# Side-chain swaps in a nanobody against a DUF503 protein

The target is a DUF503 domain-containing protein from a Planctomycetota bacterium.

Target sequence: MFVGGLRVRLLVRDSRSLKDKRQVVRGIKDKLRQDLGVCASEVDALEDHRQAVLGFASVANEASQARQVLEQVVQRLRAHPVAELCGHELEVLSFDELGSMD

Starting nanobody, numbered sequentially like the target: QVQLQESGGGLVQAGGSLRLSCAASGNINSGYVIGWYRQAPGKEREFVAGILSRQTVYADSVKGRFTISRDNAKNTVYLQMNSLKPEDTAVYYCAALNVEDRAKYWGQGTQVTVSS

The two are predicted to dock like this:
């Protein structure tokens, strides 16, 4: 099985408070969980009232399928009306090869 | 730190059903990929099923017969195994991967034996 990971940095340009940012971020996470079934969390910049760093994850039998789910997340974020996508990092790893520990 | 304990294995006749449980000592409700693997004697460990959030993945050999599910309140993942075949005989392992730090944890395994 393959695991996809996506880290994104967002700017909520018109946010005036931490509450405003968190409402936008919650809406993004909830919608993408519902529509794409991805795991989603805020992983950095938790106290910044304009920036958010989100993490998303996927699983599939094939690496291309795990990637495609996360590419759909990126496209949804590029089209988001309130939050600006400033950067993202996407990787896909084999579960069987990860965490090979002694 | 996460510790995993499998249960629910046993002896069953072909065509029968079993439900395996994977109980975690730590919180696995978010950010973990949970997988079931199996190993028959003299064979390599093989993937059976995985779950992340609402996403489920199955090996072709079990698709339509096995169902992976999660009870977040009990911090437990299940493998419902229906229409069991002798070739399903193996030790079944639960595994958890933290997607953030990539730490992976394995359970001790539970024996499933399917008699013809």
């Amino acid at each position: 099985m393959f695991v996809g990971g996506l880290r994104v940095r967002l700017l909520v340009r018109d946010s005036r408070s931490l509450k405003d940012k968190r409402q936008v971020v919650r809406g993004i996470k909830d919608k993408l969980r519902q529509d794409l079934g991805v795991c989603a969390s805020e992983v950095d910049a938790l106290e910044d009232h304009r920036q958010a760093v989100l993490g998303f994850a996927s699983v599939a039998n094939e690496a291309s399928q795990a990637r495609q789910v996360l590419e759909q997340v990126v496209q949804r974020l590029r089209a988001h009306p309130v939050a600006e996508l400033c950067g993202h990092e996407l990787e896909v790893l084999s579960f069987d090869e990860l965490g090979s520990m002694d | 730190q996460v510790q995993l304990q499998e249960s629910g294995g046993g002896l069953v006749q072909a065509g029968g059903s079993l439900r395996l449980s994977c109980a975690a000592s730590g919180n696995i409700n978010s950010g973990y990929v949970i997988g079931w693997y199996r190993q028959a004697p003299g064979k390599e460990r093989e993937f059976v099923a995985g779950i992340l959030s609402r996403q489920t993945v199955y090996a072709d050999s079990v698709k339509g017969r096995f169902t992976i599910s999660r009870d977040n309140a009990k911090n437990t993942v299940y493998l419902q195994m229906n229409s069991l075949k002798p070739e399903d005989t193996a030790v079944y392992y639960c595994a958890a991967l933290n997607v953030e730090d990539r730490a992976k944890y394995w359970g001790q395994g539970t024996q499933v034996t399917v008699s013809s």

Every structure and every effect on binding described here is computed, and none is measured.

## The CDR2 and CDR3 loops

Q: Step 1 swaps Q to L at position 55, in the nanobody's CDR2. How does it compare with the starting design?

A: It ranks worse, so the start remains the incumbent, the best design so far. Q55 hydrogen-bonds to the target backbone at G37, A57 and V59, whereas leucine can only rest against G37 and S58. Binder S53 picks up backbone bonds to target G37 and V38, but these apparently cannot replace the glutamine's.

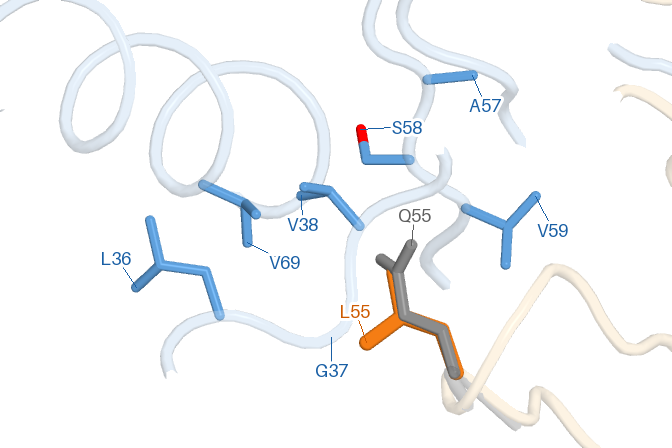
Q to L at position 55 near target G37, A57, S58 and V59, with the old side chain gray, the new one orange and target residues blue. These views use one predicted model apiece and draw its polar contacts as dashes; the text follows the consensus of the predictions, so the two can differ.

Q: What follows in step 2 from R to Y at position 102, in CDR3?

A: Predicted affinity rises, and this becomes the incumbent. Arginine forms a salt bridge with target E91 and lies against L93 and L98. Tyrosine hydrogen-bonds to E91 and keeps L98, while binder L97 gains target V3. A ring with a polar tip plausibly suits an acid flanked by leucines, though the contacts do not establish why it beats a salt bridge.

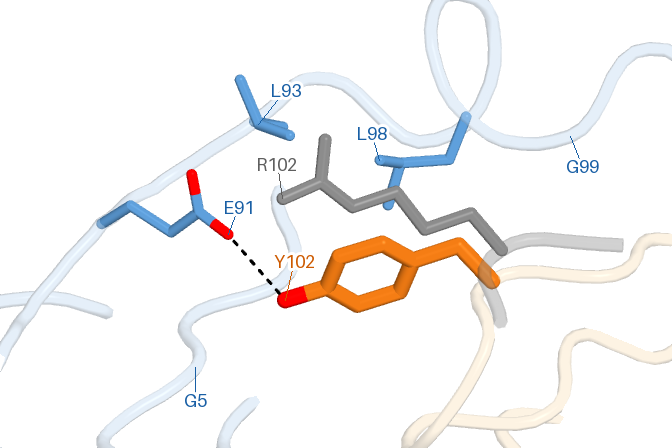
R to Y at position 102, with target E91, L93 and L98.

Q: Step 3 tries Y to F at position 102. What is the result?

A: The calculation disfavors it. Phenylalanine touches target L93 and L98 but has no hydroxyl for E91, and binder L97 loses target V3. Since only the hydroxyl is removed, it probably contributes to tyrosine's advantage.

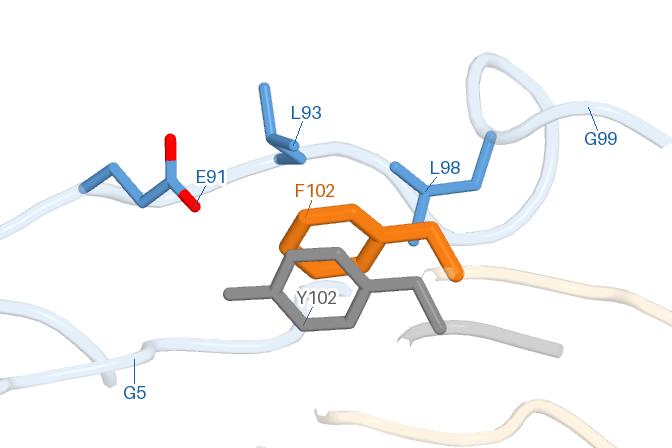
Y to F at position 102, with target E91, L93 and L98.

Q: How does S to R at position 53, in CDR2, fare in step 4?

A: It is a predicted loss. Both side chains touch target C39, but arginine also comes up against target R33. Repulsion between the positive charges is the likely cost.

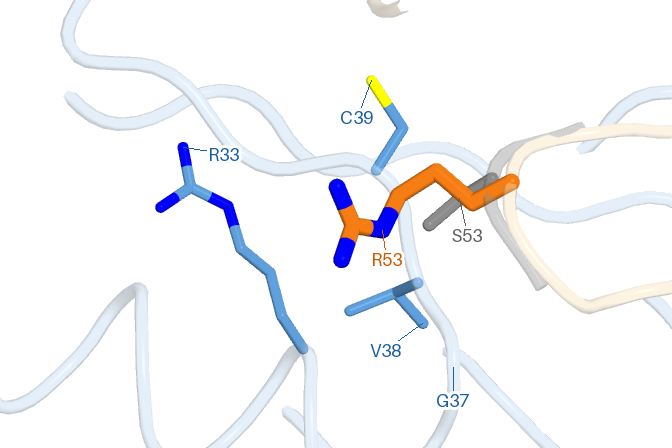
S to R at position 53, near target R33 and C39.

Q: Step 5 combines V to H at position 57 in CDR2 with L to S at position 97, Y to T at position 102 and K to W at position 104 in CDR3. What happens?

A: The variant ranks far worse, and the calculation cannot place it reliably on the target. In the incumbent, V57 lies against target V59, A60 and N61, and L97 against V3, F95 and L98. Y102 bonds to target E91, and K104 to the backbone of F95 and L98. Disturbing so much at once may be the problem, but no single swap can be blamed.

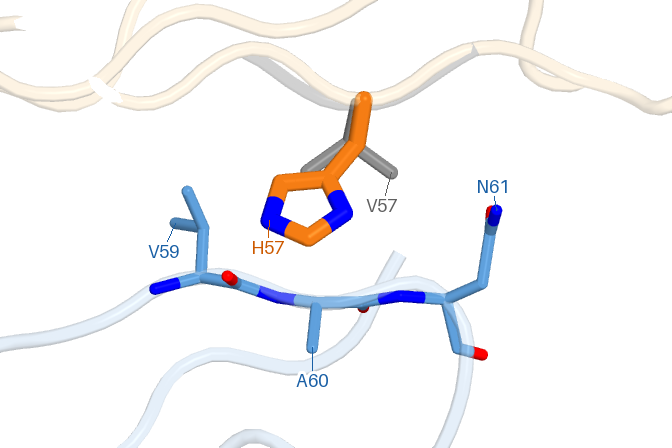
V to H at position 57, with the variant laid onto the earlier design's pose beside target V59, A60 and N61.

## CDR1 and CDR3 around the target's strands

Q: What does I to M at position 34, in CDR1, do in step 6?

A: The ranking is about the same, and the incumbent stays. Neither side chain makes lasting contact with the target, so the interface has little reason to respond.

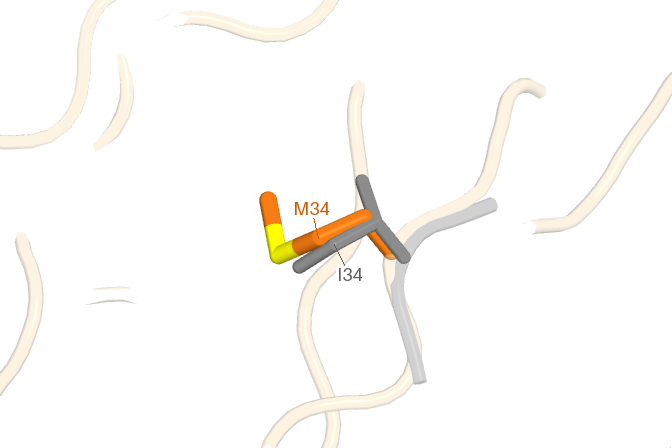
I to M at position 34, with no target residue close enough to draw.

Q: Step 7 swaps S to D at position 30, also in CDR1. What is the effect?

A: Predicted affinity is essentially unchanged, so serine stays. Neither residue consistently reaches the target in this pose, leaving the added charge without a partner there.

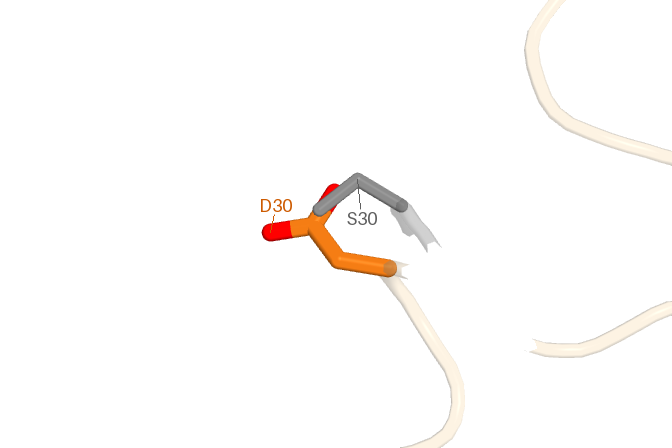
S to D at position 30, with no target residue close enough to draw.

Q: Where does Y to V at position 102, in CDR3, rank in step 8?

A: It is inferior by the score. Valine keeps target L98 but offers nothing to E91, and binder L97 again loses target V3. As with phenylalanine, hydrophobic contact alone seems insufficient here.

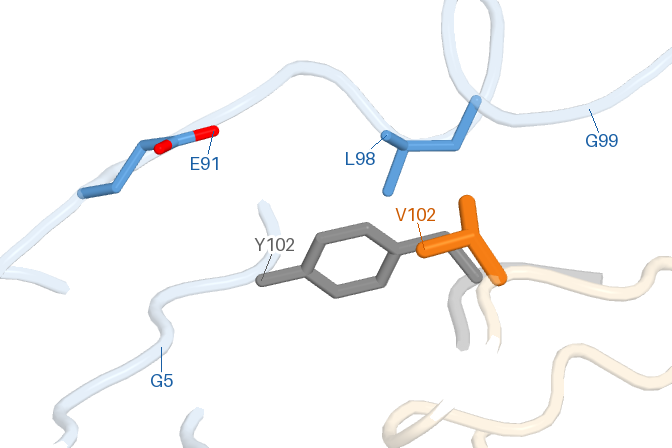
Y to V at position 102, with target E91 and L98.

Q: Step 9 makes G to M at position 31 in CDR1, S to E at position 53 in CDR2, and E to L at position 100 and Y to K at position 102 in CDR3. How does the set do?

A: The calculation favors it, and all four swaps enter the new incumbent. G31 and E100 only graze the target. M31 instead spreads over the target's strands at C39, A40, S41, G55, F56 and A57, and L100 settles on G5, L6 and V43. Small residues on these strands plausibly leave room for hydrophobic side chains to lie close. E53 keeps serine's contact with target C39, while K102 forms a salt bridge with E91 and trades L98 for L93.

The pose also shifts. Binder S30 now hydrogen-bonds to the backbone of target A40, and binder Y37 to that of F95 and G99, while binder V33 leaves target M1, V3 and V59. This step cannot apportion credit among the swaps.

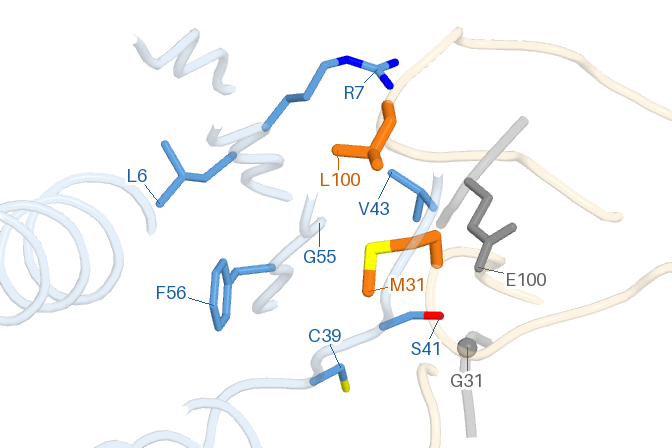
G to M at position 31 and E to L at position 100, with target L6, C39, S41, V43, G55 and F56.

Q: Step 10 brings N to I at position 29 and M to R at position 31 in CDR1, with L to F at position 100 and K to R at position 102 in CDR3. What results?

A: Predicted affinity falls. R31 hydrogen-bonds to target S41 and the E42 backbone but gives up methionine's broad packing. F100 keeps target V43 and exchanges G5 and L6 for G55 and F56. R102 preserves the salt bridge, and position 29 goes from marginal contact to nothing steady. The pose moves, undoing the backbone bonds that binder S30 and Y37 had gained. Positions 31 and 100 are plausible causes, though neither is isolated.

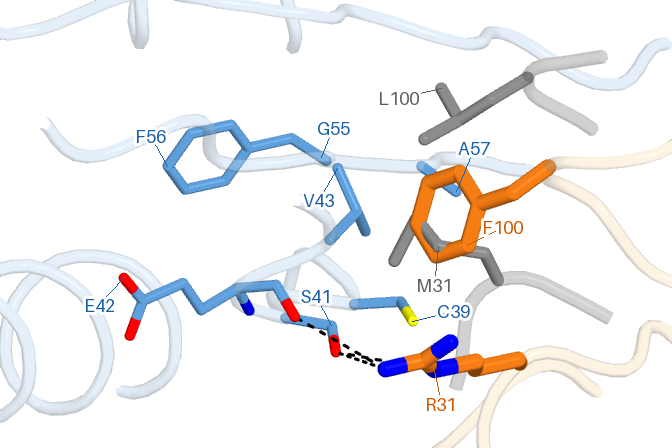
M to R at position 31 and L to F at position 100, with target S41, E42, V43, G55 and F56.

## CDR2 and the strand-facing side of CDR3

Q: In step 11, what comes of L to V at position 52, in CDR2?

A: It ranks worse. Valine touches the same target residues as leucine: C39, A57, S58 and V59. Yet the pose shifts, binder S30 and M31 lose target A40, and binder V33 moves from target F95 to M1, V3 and V59. Leucine's extra length may set a spacing that lets CDR1 reach the strand.

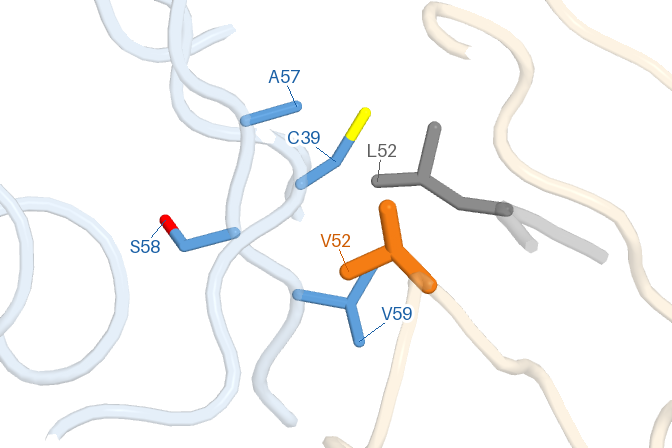
L to V at position 52, with target C39, A57, S58 and V59.

Q: Step 12 tries Y to M at position 58, in CDR2. How does it compare?

A: The score is about level, and tyrosine is kept. Both side chains merely brush target M1, so little appears to depend on the choice.

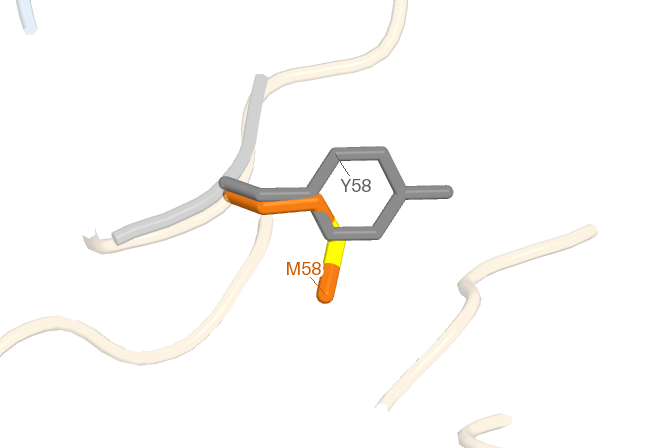
Y to M at position 58, with no target residue close enough to draw.

Q: What is the outcome of step 13, L to G at position 100, in CDR3?

A: The calculation disfavors it. Without a side chain, the packing on target G5, L6 and V43 disappears. The pose shifts too, with binder S30 losing its A40 bond and binder M31 leaving target C39 and A40. This lone swap suggests that L100 both covers its own patch and steadies CDR1.

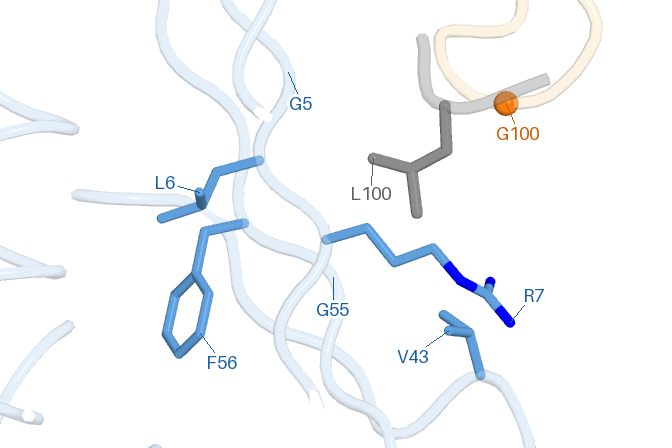
L to G at position 100, with target G5, L6 and V43.

Q: Step 14 joins E to G at position 53 and T to I at position 56 in CDR2 with L to E at position 100 and D to T at position 101 in CDR3. How do they fare?

A: Together they are a predicted loss. E100 gains a salt bridge with target R7 and keeps V43, but abandons G5 and L6. G53 only skims target C39, T101 loses aspartate's faint contact with R7, and position 56 has no steady contact either way. Binder S30 and Y37 lose their backbone bonds to target A40 and F95. The salt bridge does not rescue the set, which fits a preference for leucine at 100 without proving it.

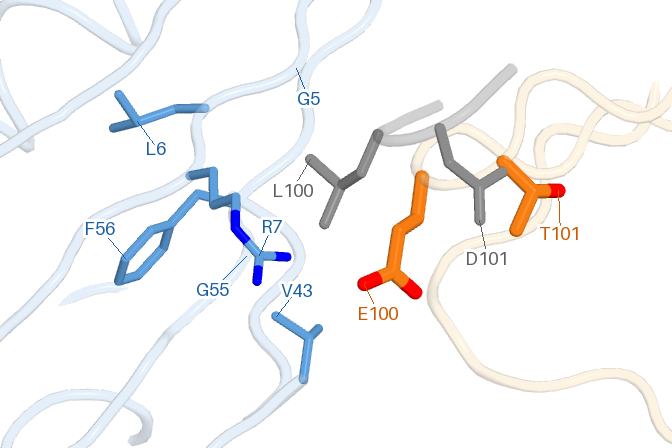
L to E at position 100 and D to T at position 101, with target G5, L6, R7 and V43.

## CDR3 and CDR1 across the helix and strands

Q: What does step 15, K to L at position 104 in CDR3, do?

A: It is superior by the score and becomes the incumbent. Lysine in the preceding pose rests on target M101, while leucine just grazes the helix at L98, and binder Y37 loses its bond to the target G99 backbone. The contacts do not explain the predicted gain.

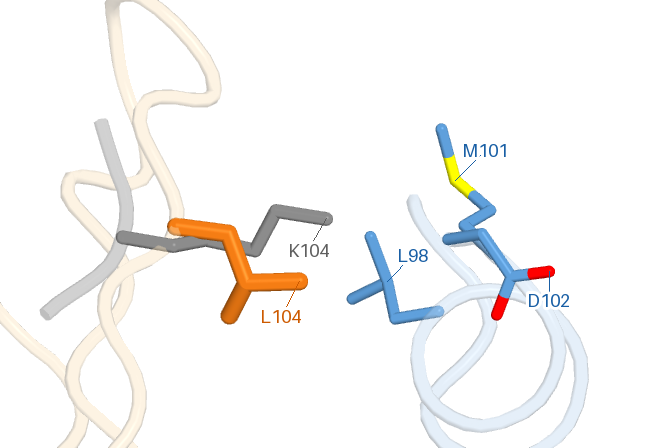
K to L at position 104, with target L98 and M101.

Q: Step 16 swaps V to L at position 99, in CDR3. Where does it rank?

A: It ranks worse. Both residues lie against target V3, so the added carbon finds no new partner. Meanwhile binder S30 loses its bond to target A40, and binder M31 loses C39 and A40. The longer side chain may nudge CDR1 off that strand.

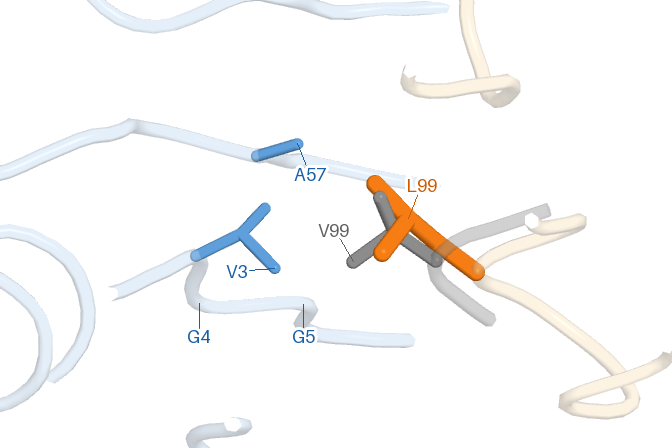
V to L at position 99, with target V3, G4 and G5.

Q: How does L to F at position 104 do in step 17?

A: Predicted affinity falls sharply. Where leucine hardly meets the helix, phenylalanine presses on target F95, L98 and G99, and binder L97 gains V3 and F95. However, binder S30 and Q55 lose their hydrogen bonds to target A40 and S58, and binder V57 loses F95. The ring seems to win local contact at the expense of the wider fit.

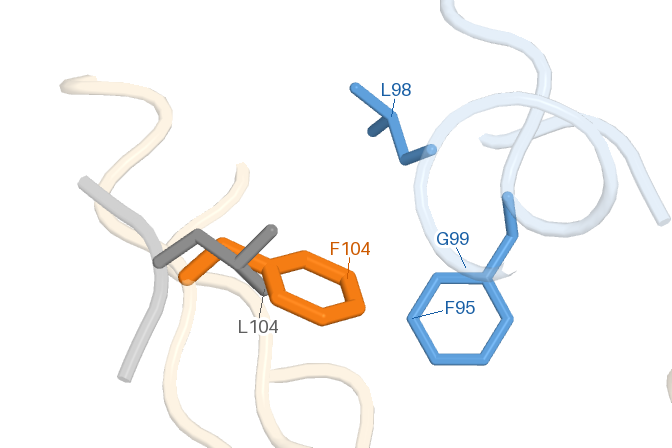
L to F at position 104, with target F95, L98 and G99.

Q: Step 18 combines S to T at position 30 in CDR1, T to I at position 56 in CDR2, and L to V at position 97 and L to P at position 100 in CDR3. What is the effect?

A: The set is a large predicted loss. L100 in the incumbent covers target G5, L6, R7, V43 and G55, whereas proline scarcely reaches V43 and may also constrain the loop. T30 lacks serine's bond to target A40, I56 loses a faint contact with V59, and V97 adds F95 to L98. The pose shifts, taking binder Y37's bond to the target F95 backbone with it. The changes at 100 and 30 are reasonable suspects, but their shares are unknown.

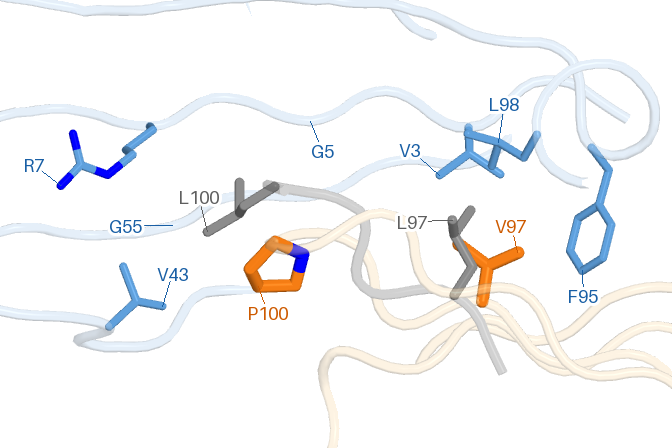
L to P at position 100 and L to V at position 97, with target G5, R7, V43, F95 and L98.

Q: What follows from M to Y at position 31, in CDR1, in step 19?

A: It is far inferior by the score. Tyrosine hydrogen-bonds to target S41 and touches V43, but leaves C39, A40, G55, F56 and A57. As the pose shifts, binder S30 loses its A40 bond and binder Y37 trades the target F95 backbone for D96. A flexible methionine probably follows this surface in a way that a rigid ring cannot.

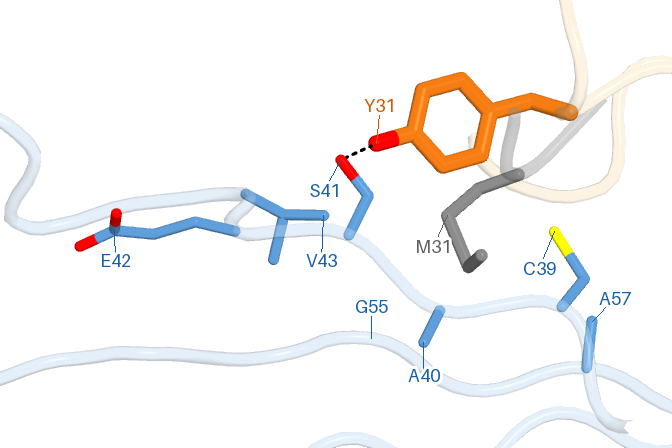
M to Y at position 31, with target C39, A40, S41, V43, G55 and A57.

## The whole interface

The best design is the incumbent from step 15, which ranks far better than the start and has a confidently predicted interface. It differs from the start by M31, E53, L100, K102 and L104.

Final sequence: QVQLQESGGGLVQAGGSLRLSCAASGNINSMYVIGWYRQAPGKEREFVAGILERQTVYADSVKGRFTISRDNAKNTVYLQMNSLKPEDTAVYYCAALNVLDKALYWGQGTQVTVSS

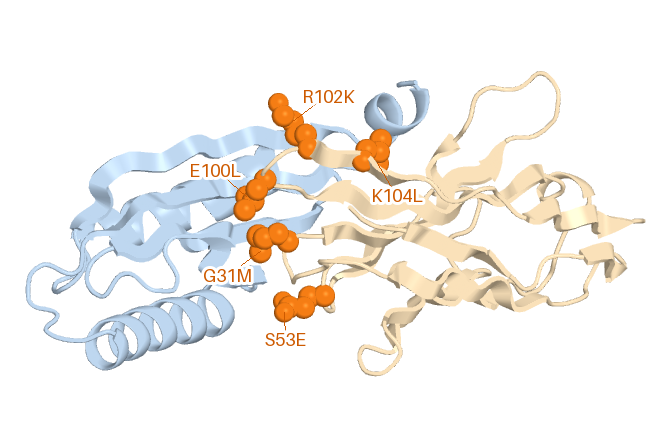
The final complex, with the target pale blue, the binder pale orange and side chains that differ from the start as orange spheres.

The predictions favor hydrophobic, nonaromatic side chains over the target's strands: binder M31 across target C39 to S41 and G55 to A57, L100 around G5, L6 and V43, L52 between C39 and V59, and the compact V99 on V3. Binder V33, Y37, F47 and V57 gather around target F95, with L97 on L98.

Polar groups are favored where they have particular partners. Binder Q55 bonds to the target backbone at G37 and V59, and position 102 does best with a group that can pair with target E91, as tyrosine and lysine do. The bond from binder S30 to the target A40 backbone disappears in every variant that ranks worse after step 9, so it may be a marker of the preferred pose.

The calculations argue against arginine at binder position 53 near target R33, leucine at 55, tyrosine at 31, and phenylalanine at 104, where leucine is preferred. They also disfavor shortening 52, lengthening 99, removing the side chain at 100 and leaving 102 purely hydrophobic. Added local contact tends to bring no predicted gain when it disturbs the fit elsewhere.